# Tuning a nanobody against a Paenibacillus HicA family toxin

Target, a type II toxin-antitoxin system HicA family toxin from Paenibacillus, or possibly one domain of it: MAACDPWKYTNVTGEVFRTLRSLAQKEGFHIPNAPSGEFSIRKGGMSLNFHYSWNQNNGGLTITCLKKPSLIGCPMVKGIADQILRQSGGRPA

Starting nanobody: QVQLQESGGGLVQAGGSLRLSCAASGSYDRILSVDWDRQAPGKQRELVATIFKGGLTMYADSVKGRFTISRDNAKNTVYLQMNSLKPEDTAVYYCNANVDLPSGGNRDYWGQGTQVTVSS

The predicted pose of the binder on its target:
């Protein structure tokens, strides 16, 4: 059902997740204040839709792209996730 | 409410570099993202790169590592630095701004385009 394979990150502490949500809001999209959920990034009349699942106990975060425009490839979308995670203090798994 | 003017296109040898500029006027603070698209004759338009308001970027696989999108908020300008150019990069390049409207929603604004021609 997902458009891309899931991406995994480590070191996602409570502080990192709060920073991640703050950076998302500055970019104009909203990540729920919850251990898992969905969020969207608007792109040119279409949207990029994501699910995330965060294990607060071990700092693991999984992001899955659920939908994307056909012209935007999975590596392009992963670049967004990697950037915001790195800026917040997370690390690729 | 936003006007866009592209510049910096031209003729260049393969392996060369160009920098495109997209100068924005009007409600710059309401711009949510700026794209560079390109269209070659007889082909469909292709998304090349995006810069979002907070600085996140995306690149097409065909240009990753060769092209860099950036912006200068003091000049209300978005740039596309194009290095290691190939004949396949020949196209008209357009900037597109997605703008948050005061009335709600958002709208795309397009520039007129600038021609890039890469000779072999």
């Amino acid at each position: 059902m997902a458009a891309c394979d899931p991406w995994k990150y480590t070191n996602v502490t409570g502080e990192v997740f709060r920073t991640l949500r703050s950076l998302a809001q500055k970019e104009g999209f909203h990540i729920p204040n919850a251990p898992s959920g969905e969020f969207s990034i608007r792109k040119g009349g279409m949207s990029l839709n994501f699910h995330y699942s965060w294990n607060q106990n071990n700092g693991g975060l999984t992001i899955t792209c659920l939908k994307k425009p056909s012209l935007i490839g999975c590596p392009m979308v992963k670049g967004i996730a990697d950037q915001i995670l790195r800026q917040s203090g997370g690390r690729p798994a | 409410q936003v006007q866009l003017q592209e510049s910096g296109g031209g003729l260049v040898q393969a392996g060369g570099s160009l920098r495109l500029s997209c100068a924005a006027s009007g409600s710059y603070d309401r711009i949510l993202s700026v794209d560079w698209d390109r269209q070659a004759p007889g082909k469909q338009r292709e998304l090349v790169a995006t810069i979002f308001k907070g600085g996140l970027t995306m690149y097409a696989d065909s240009v990753k590592g060769r092209f860099t999108i950036s912006r200068d908020n003091a000049k209300n300008t978005v740039y596309l630095q194009m290095n290691s150019l190939k004949p396949e990069d020949t196209a008209v390049y357009y900037c597109n701004a997605n703008v948050d409207l005061p009335s709600g929603g958002n709208r795309d604004y397009w520039g007129q385009g600038t021609q890039v021609t890469v000779s072999s």

The site on the target combines helical residues (K26, E27, P75, M76, I80, Q83), a strand (I41, R42, K43) and loop residues such as G44 and I72. The starting binder meets it mainly through CDR2, helped by D35 in CDR1 and by L47 and D61 in the framework. Numbering is sequential along each chain and follows no antibody scheme.

Every structure and every effect on binding here comes from computation, not from experiment. Each round applies one or more swaps to the best binder so far, the incumbent.

## CDR2 against the target helices

Round 1 tries F52P/G55N/N106G, which is predicted to weaken binding greatly. In the incumbent, F52 lies against target I41, K43 and I80, the G55 backbone hydrogen-bonds to target E27, and N106 in CDR3 only grazes target R42. The variant cannot be placed reliably on the target. Losing the aromatic ring is a plausible cause, but the three swaps cannot be separated.

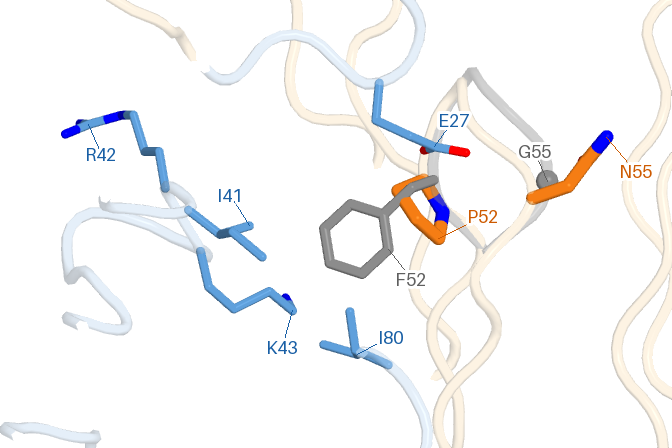
F52P/G55N laid onto the earlier pose, with old side chains in gray, new ones in orange and target E27, I41, R42, K43 and I80 in blue. These views use one predicted model apiece and draw its polar contacts as dashes; some don't hold up in repeat predictions, and the text doesn't count them.

Round 2 makes G55I alone and gives a far poorer predicted binder. No trustworthy pose remains to show whether the backbone bond to target E27 survives. Glycine allows turn shapes that branched isoleucine resists, so the loop probably depends on its flexibility or small size here.

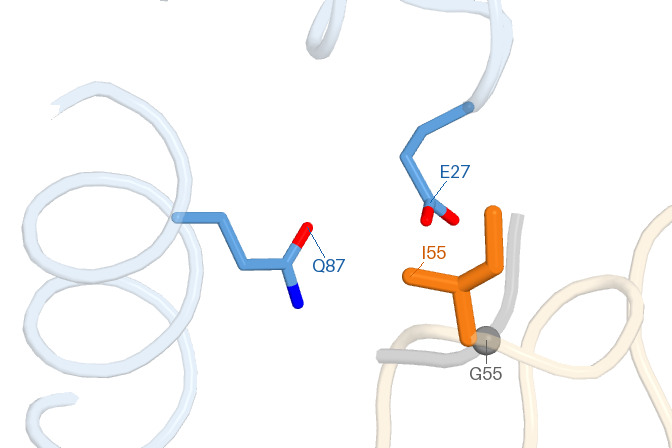
G55I on the earlier pose, near target E27 and Q87.

In round 3, with G54D/T57S/Y59L, the modelled interface deteriorates sharply. Binder G54 normally bonds to target E27 through its backbone, T57 bonds to target Q83 through both backbone and side chain, and Y59 skims target M76. The new contacts are uncertain, though an aspartate beside acidic E27 could be repelled.

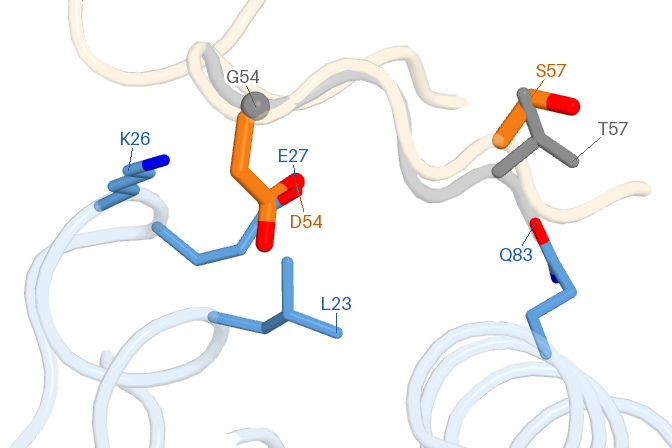
G54D/T57S on the earlier pose, with target L23, K26, E27 and Q83.

Round 4, F52Y/M58Y, is computed to be strongly unfavorable. Between them, the original side chains cover target I41, K43, I72, M76 and I80, a largely nonpolar patch. The variant has no dependable pose; two tyrosines may bring more bulk and polarity than the patch accepts.

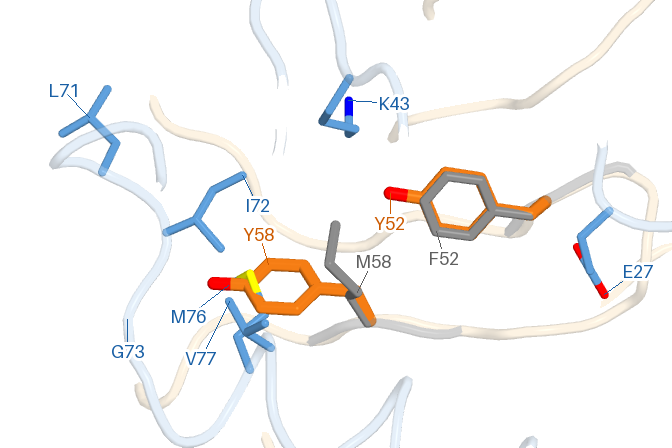
F52Y/M58Y overlaid on the earlier pose, among target residues including K43, I72 and M76.

Round 5 introduces L56G, which is predicted to impair binding severely. The leucine rests on target E27, Q83 and I84 while its backbone bonds to E27. The variant's placement is unresolved, but since glycine could in principle still make that bond, the missing side chain is the likely problem.

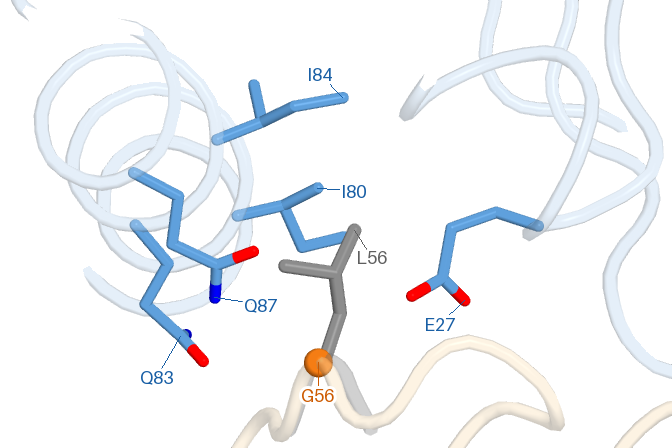
L56G on the earlier pose, facing target E27, I80, Q83 and I84.

Round 6 tests Y59K, and predicted binding stays about the same. Lysine, like tyrosine, only brushes target M76, which suggests that this edge of CDR2 contributes little. The swap is not kept.

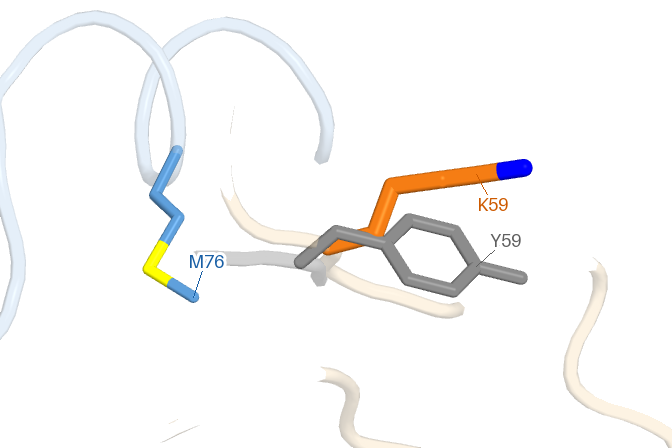
Y59K beside target M76.

Round 7 combines L56F/T57Q/Y59F and yields a much poorer predicted binder, with no reliable pose. A rigid ring may fit badly where leucine meets the target helices, and glutamine may be too long to reproduce threonine's side-chain bond to target Q83. Neither idea is isolated here. The starting design remains the incumbent.

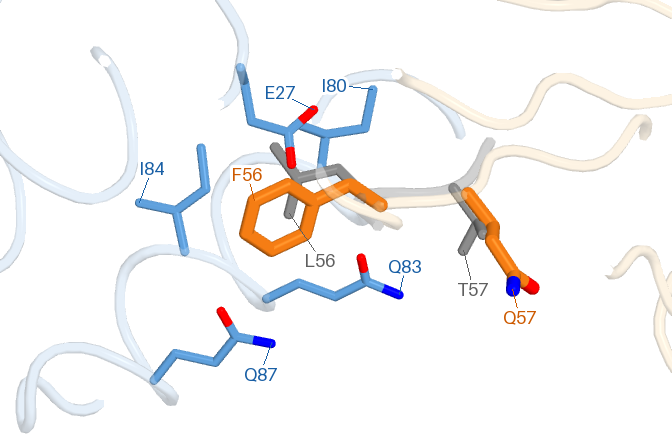
L56F/T57Q with target E27, I80, Q83, I84 and Q87.

## CDR1, CDR3 and the target strand

Round 8 brings G54A/N98D/D108P, and the modelled interface improves greatly. A54 keeps the backbone bond to target E27 and adds contact with K26 and E27. In CDR3, where N98 has no stable partner, D98 lies against target K43 and hydrogen-bonds to the backbone of target G44. P108 settles onto G44, which D108 hardly reaches. Elsewhere, binder S33 gains a hydrogen bond to target K43, and the binder K53 backbone gains one to target E27.

An acidic residue should suit this basic strand, and proline may steady CDR3, but no single swap can take the credit. All three are carried forward.

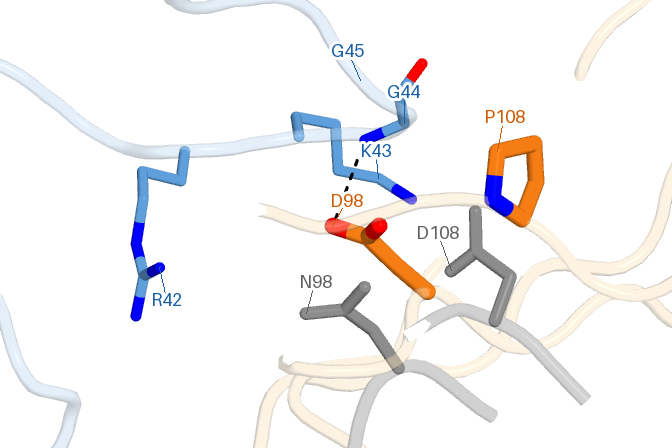
N98D/D108P beside target R42, K43, G44 and G45.

Round 9, S33R/L56V, is predicted to weaken binding substantially. In the incumbent, S33 bonds to target K43, and L56 touches target E27, F29, Q83 and I84. With no credible pose for the variant, the causes are inferred: arginine puts a large positive group next to a lysine, and valine has less reach than leucine.

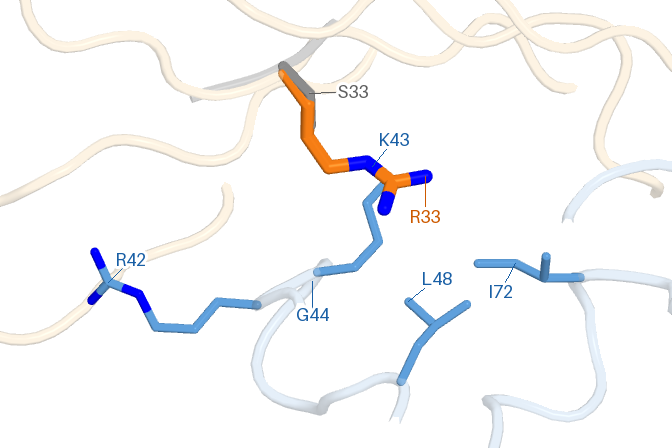
S33R on the earlier pose, with target R42, K43, G44, L48 and I72.

Round 10 changes CDR1 with S33T/D35P and is computed to be highly unfavorable. Both original residues engage target K43, S33 by a hydrogen bond and D35 by a salt bridge. The variant's contacts cannot be trusted, but proline has no charge to pair with lysine and may also distort the binder's backbone.

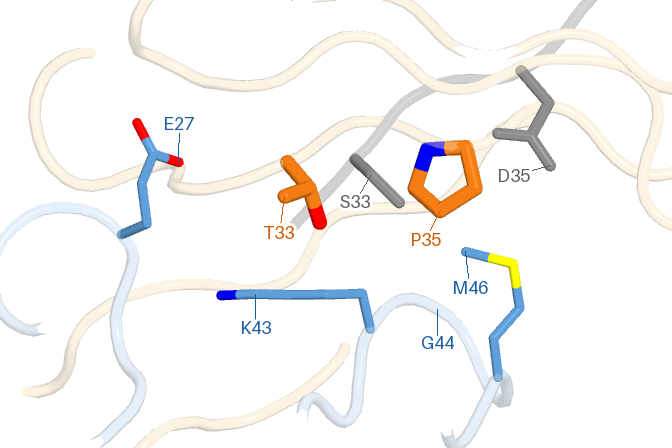
S33T/D35P with target E27, K43, G44 and M46.

Round 11 makes L32H, a better predicted binder. Leucine at this CDR1 position scarcely meets target R42, whereas histidine lies against it, perhaps because a flat, polar ring suits arginine's planar end. Binder D98 trades its contact with target K43 for a salt bridge to R42. Binder T50 and M58 now press on K43, while S33 loses its bond to it. The gain may reflect this whole rearrangement, and H32 joins the incumbent.

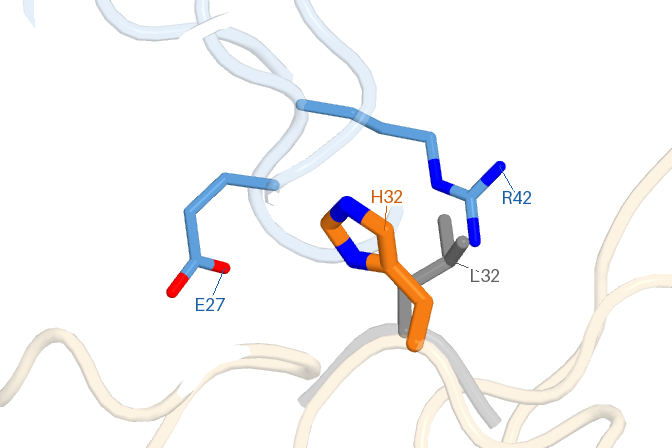
L32H with target R42 and E27.

## Around target E27 and R42

Round 12 reverts one position with A54G, leaving predicted binding essentially unchanged. Glycine retains the backbone bond to target E27 but gives up alanine's contact with K26 and E27, and binder K53 loses its backbone bond to E27. Those extras appear to matter little, so the gain in round 8 probably owes more to the CDR3 pair. The incumbent keeps A54.

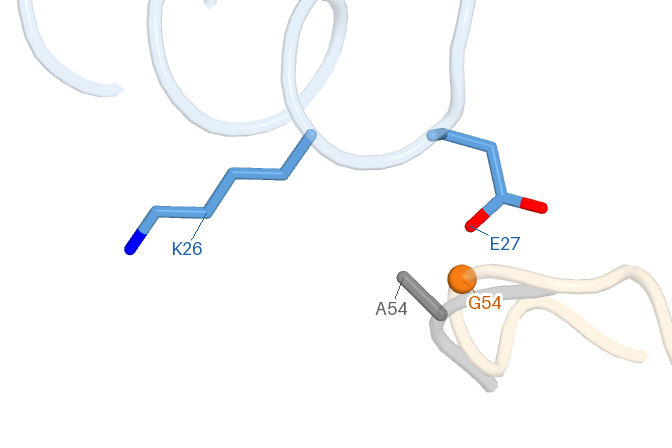
A54G next to target K26 and E27.

With F52V/K53R in round 13, the modelled interface deteriorates badly, and no pose is convincing. Valine is probably too short to span target I41, K43 and I80 as phenylalanine does. Binder K53 bonds to target E27 through its backbone, which arginine could also do, so suspicion falls more on F52V, though it is not tested alone.

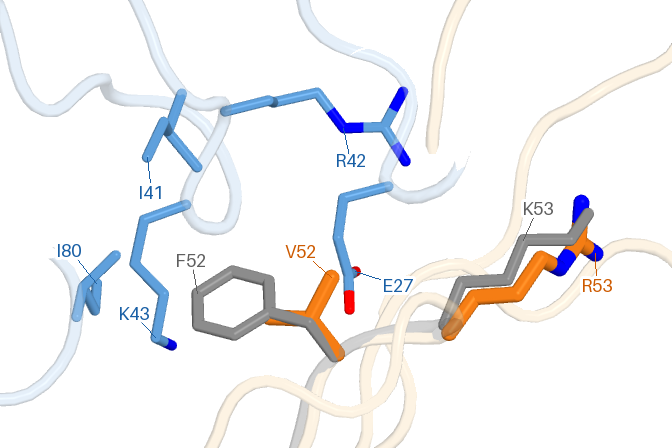
F52V/K53R on the earlier pose, with target E27, I41, R42, K43 and I80.

Round 14 tries N106E in CDR3, which is predicted to impair binding. In the incumbent, N106 leans on target R42 and hydrogen-bonds to the backbone of target G44; glutamate holds no lasting contact. Binder D98 also moves its salt bridge from target R42 to K43, and a contact gained between binder L56 and target F29 does not make up the difference. Adding negative charge near this basic strand is apparently not enough without the right geometry.

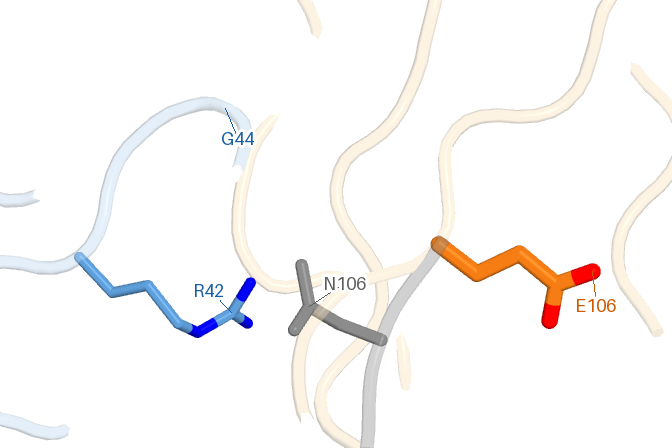
N106E with target R42 and G44.

Round 15 pairs F52W/N106H and is predicted to strengthen binding. W52 preserves the contacts with target I41, K43 and I80 and adds a hydrogen bond to the backbone of target R42; its ring has an NH donor that phenylalanine lacks. H106 stays against R42 but loses asparagine's bond to target G44. Binder K53 also gains contact with target E27, and binder L56 with target I80. The tryptophan bond is an attractive explanation, although neither swap is tried separately. Both enter the incumbent.

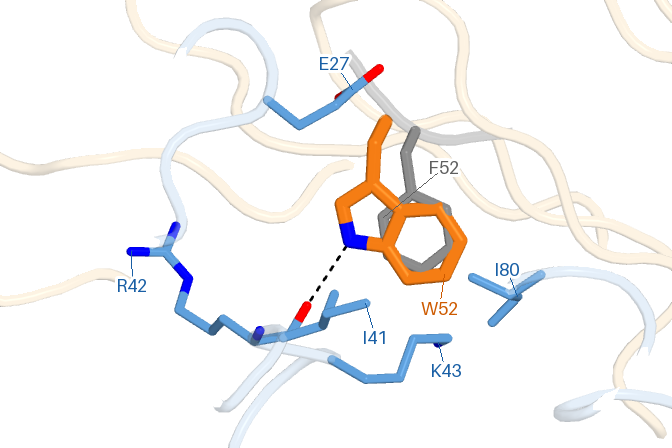
F52W among target E27, I41, R42, K43 and I80.

Round 16, A54S, gives a far poorer predicted binder. Serine touches target E27 and forms its own hydrogen bond to it, but the backbone bonds from binder positions 53, 54 and 55 to E27 all disappear. So do the contact with target K26 and the packing of binder K53 against E27. The hydroxyl seems to compete with the loop backbone for the glutamate, something neither glycine nor alanine can do.

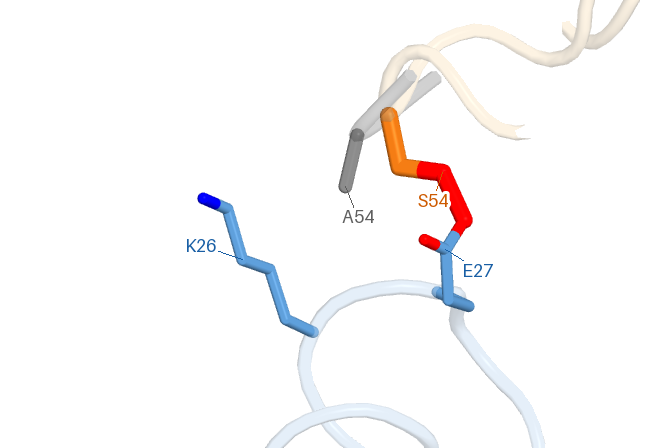
A54S beside target K26 and E27.

Round 17 applies D35E/K53R/A54K, computed to be very unfavorable. The incumbent uses D35 to pair with target K43, and K53 and A54 to hold target E27; the variant cannot be positioned with confidence. Glutamate may be too long for the existing salt bridge. Lysine at 54, although opposite in charge to E27, may crowd the loop or be repelled by target K26.

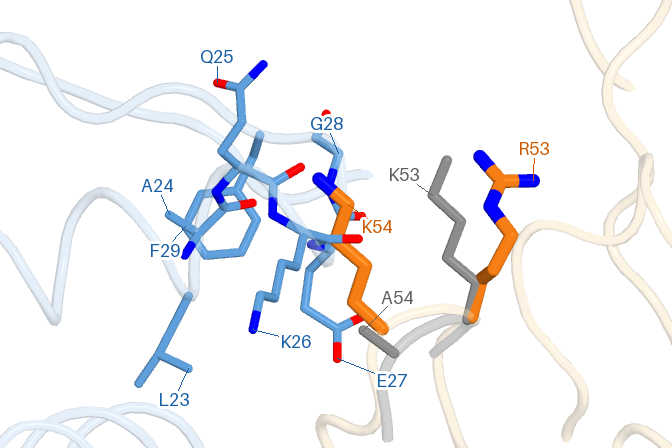
K53R/A54K on the earlier pose, along target L23 to F29.

## The CDR2 flank near target M76 and Q83

Round 18 makes Y59N, with no appreciable change in predicted binding. Asparagine is as marginal to target M76 as tyrosine is, matching the result with lysine in round 6. Y59 stays.

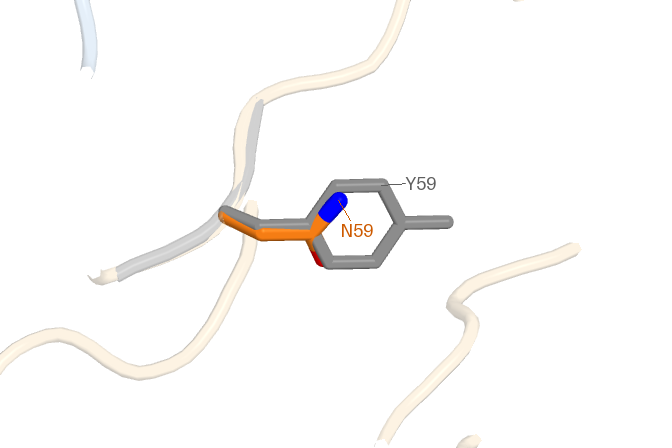
Y59N, with no target residue close enough to be drawn.

Round 19, L56G/Y59G/D98S, is predicted to weaken binding drastically and leaves the pose in doubt. It removes the leucine that meets target E27, I80 and Q83, the peripheral tyrosine, and the charge that pairs with target R42. Given round 5, L56G could be sufficient, so the cost of the other two swaps is unknown.

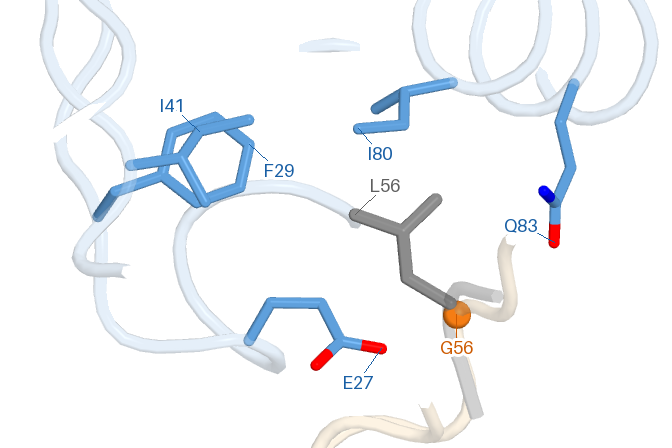
L56G on the earlier pose, with target E27, F29, I41, I80 and Q83.

## The whole interface

The best design is the incumbent from round 15, carrying L32H/F52W/G54A/N98D/N106H/D108P. It is a far better predicted binder than the start, and its interface is modelled with confidence.

Its sequence: QVQLQESGGGLVQAGGSLRLSCAASGSYDRIHSVDWDRQAPGKQRELVATIWKAGLTMYADSVKGRFTISRDNAKNTVYLQMNSLKPEDTAVYYCNADVDLPSGGHRPYWGQGTQVTVSS

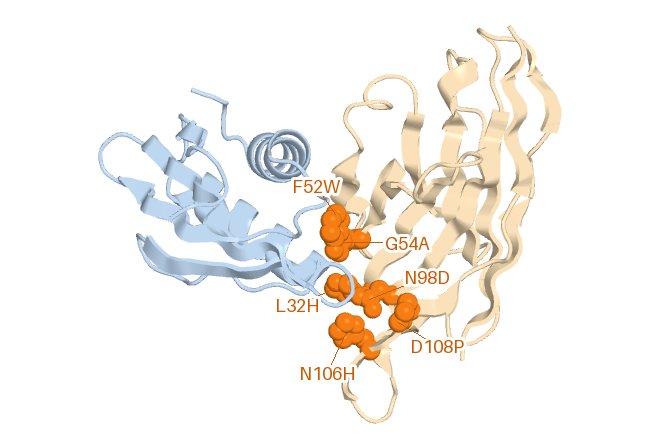
The whole final complex, with the target in pale blue, the binder in pale orange and side chains that differ from the start as orange spheres.

At target E27, the predictions favor a compact CDR2 turn that bonds through the backbone of binder positions 53 to 56. That means glycine or alanine at 54 and glycine at 55, followed by leucine at 56 to lie against the helices and threonine at 57 to bond with target Q83.

Over the nonpolar patch, they favor a large aromatic at binder 52, with tryptophan also able to reach the strand's backbone. Binder M58 and L47 supply hydrophobic cover for target I72 and M76, and binder D61 touches target P75.

Along the basic strand, they favor well-placed aspartates and flat polar rings. Binder D35 pairs with target K43, which also rests against binder T50. Target R42 forms salt bridges with binder D98 and the unchanged D100, and is contacted by H32 and H106.

The clearest things to avoid, each computed to be unfavorable by itself, are serine at binder 54, isoleucine at 55, glycine at 56 and glutamate at 106. Shrinking 52 or replacing D35 also looks risky, though that evidence comes only from combined swaps. Position 59 accepts lysine or asparagine, with no predicted gain from either.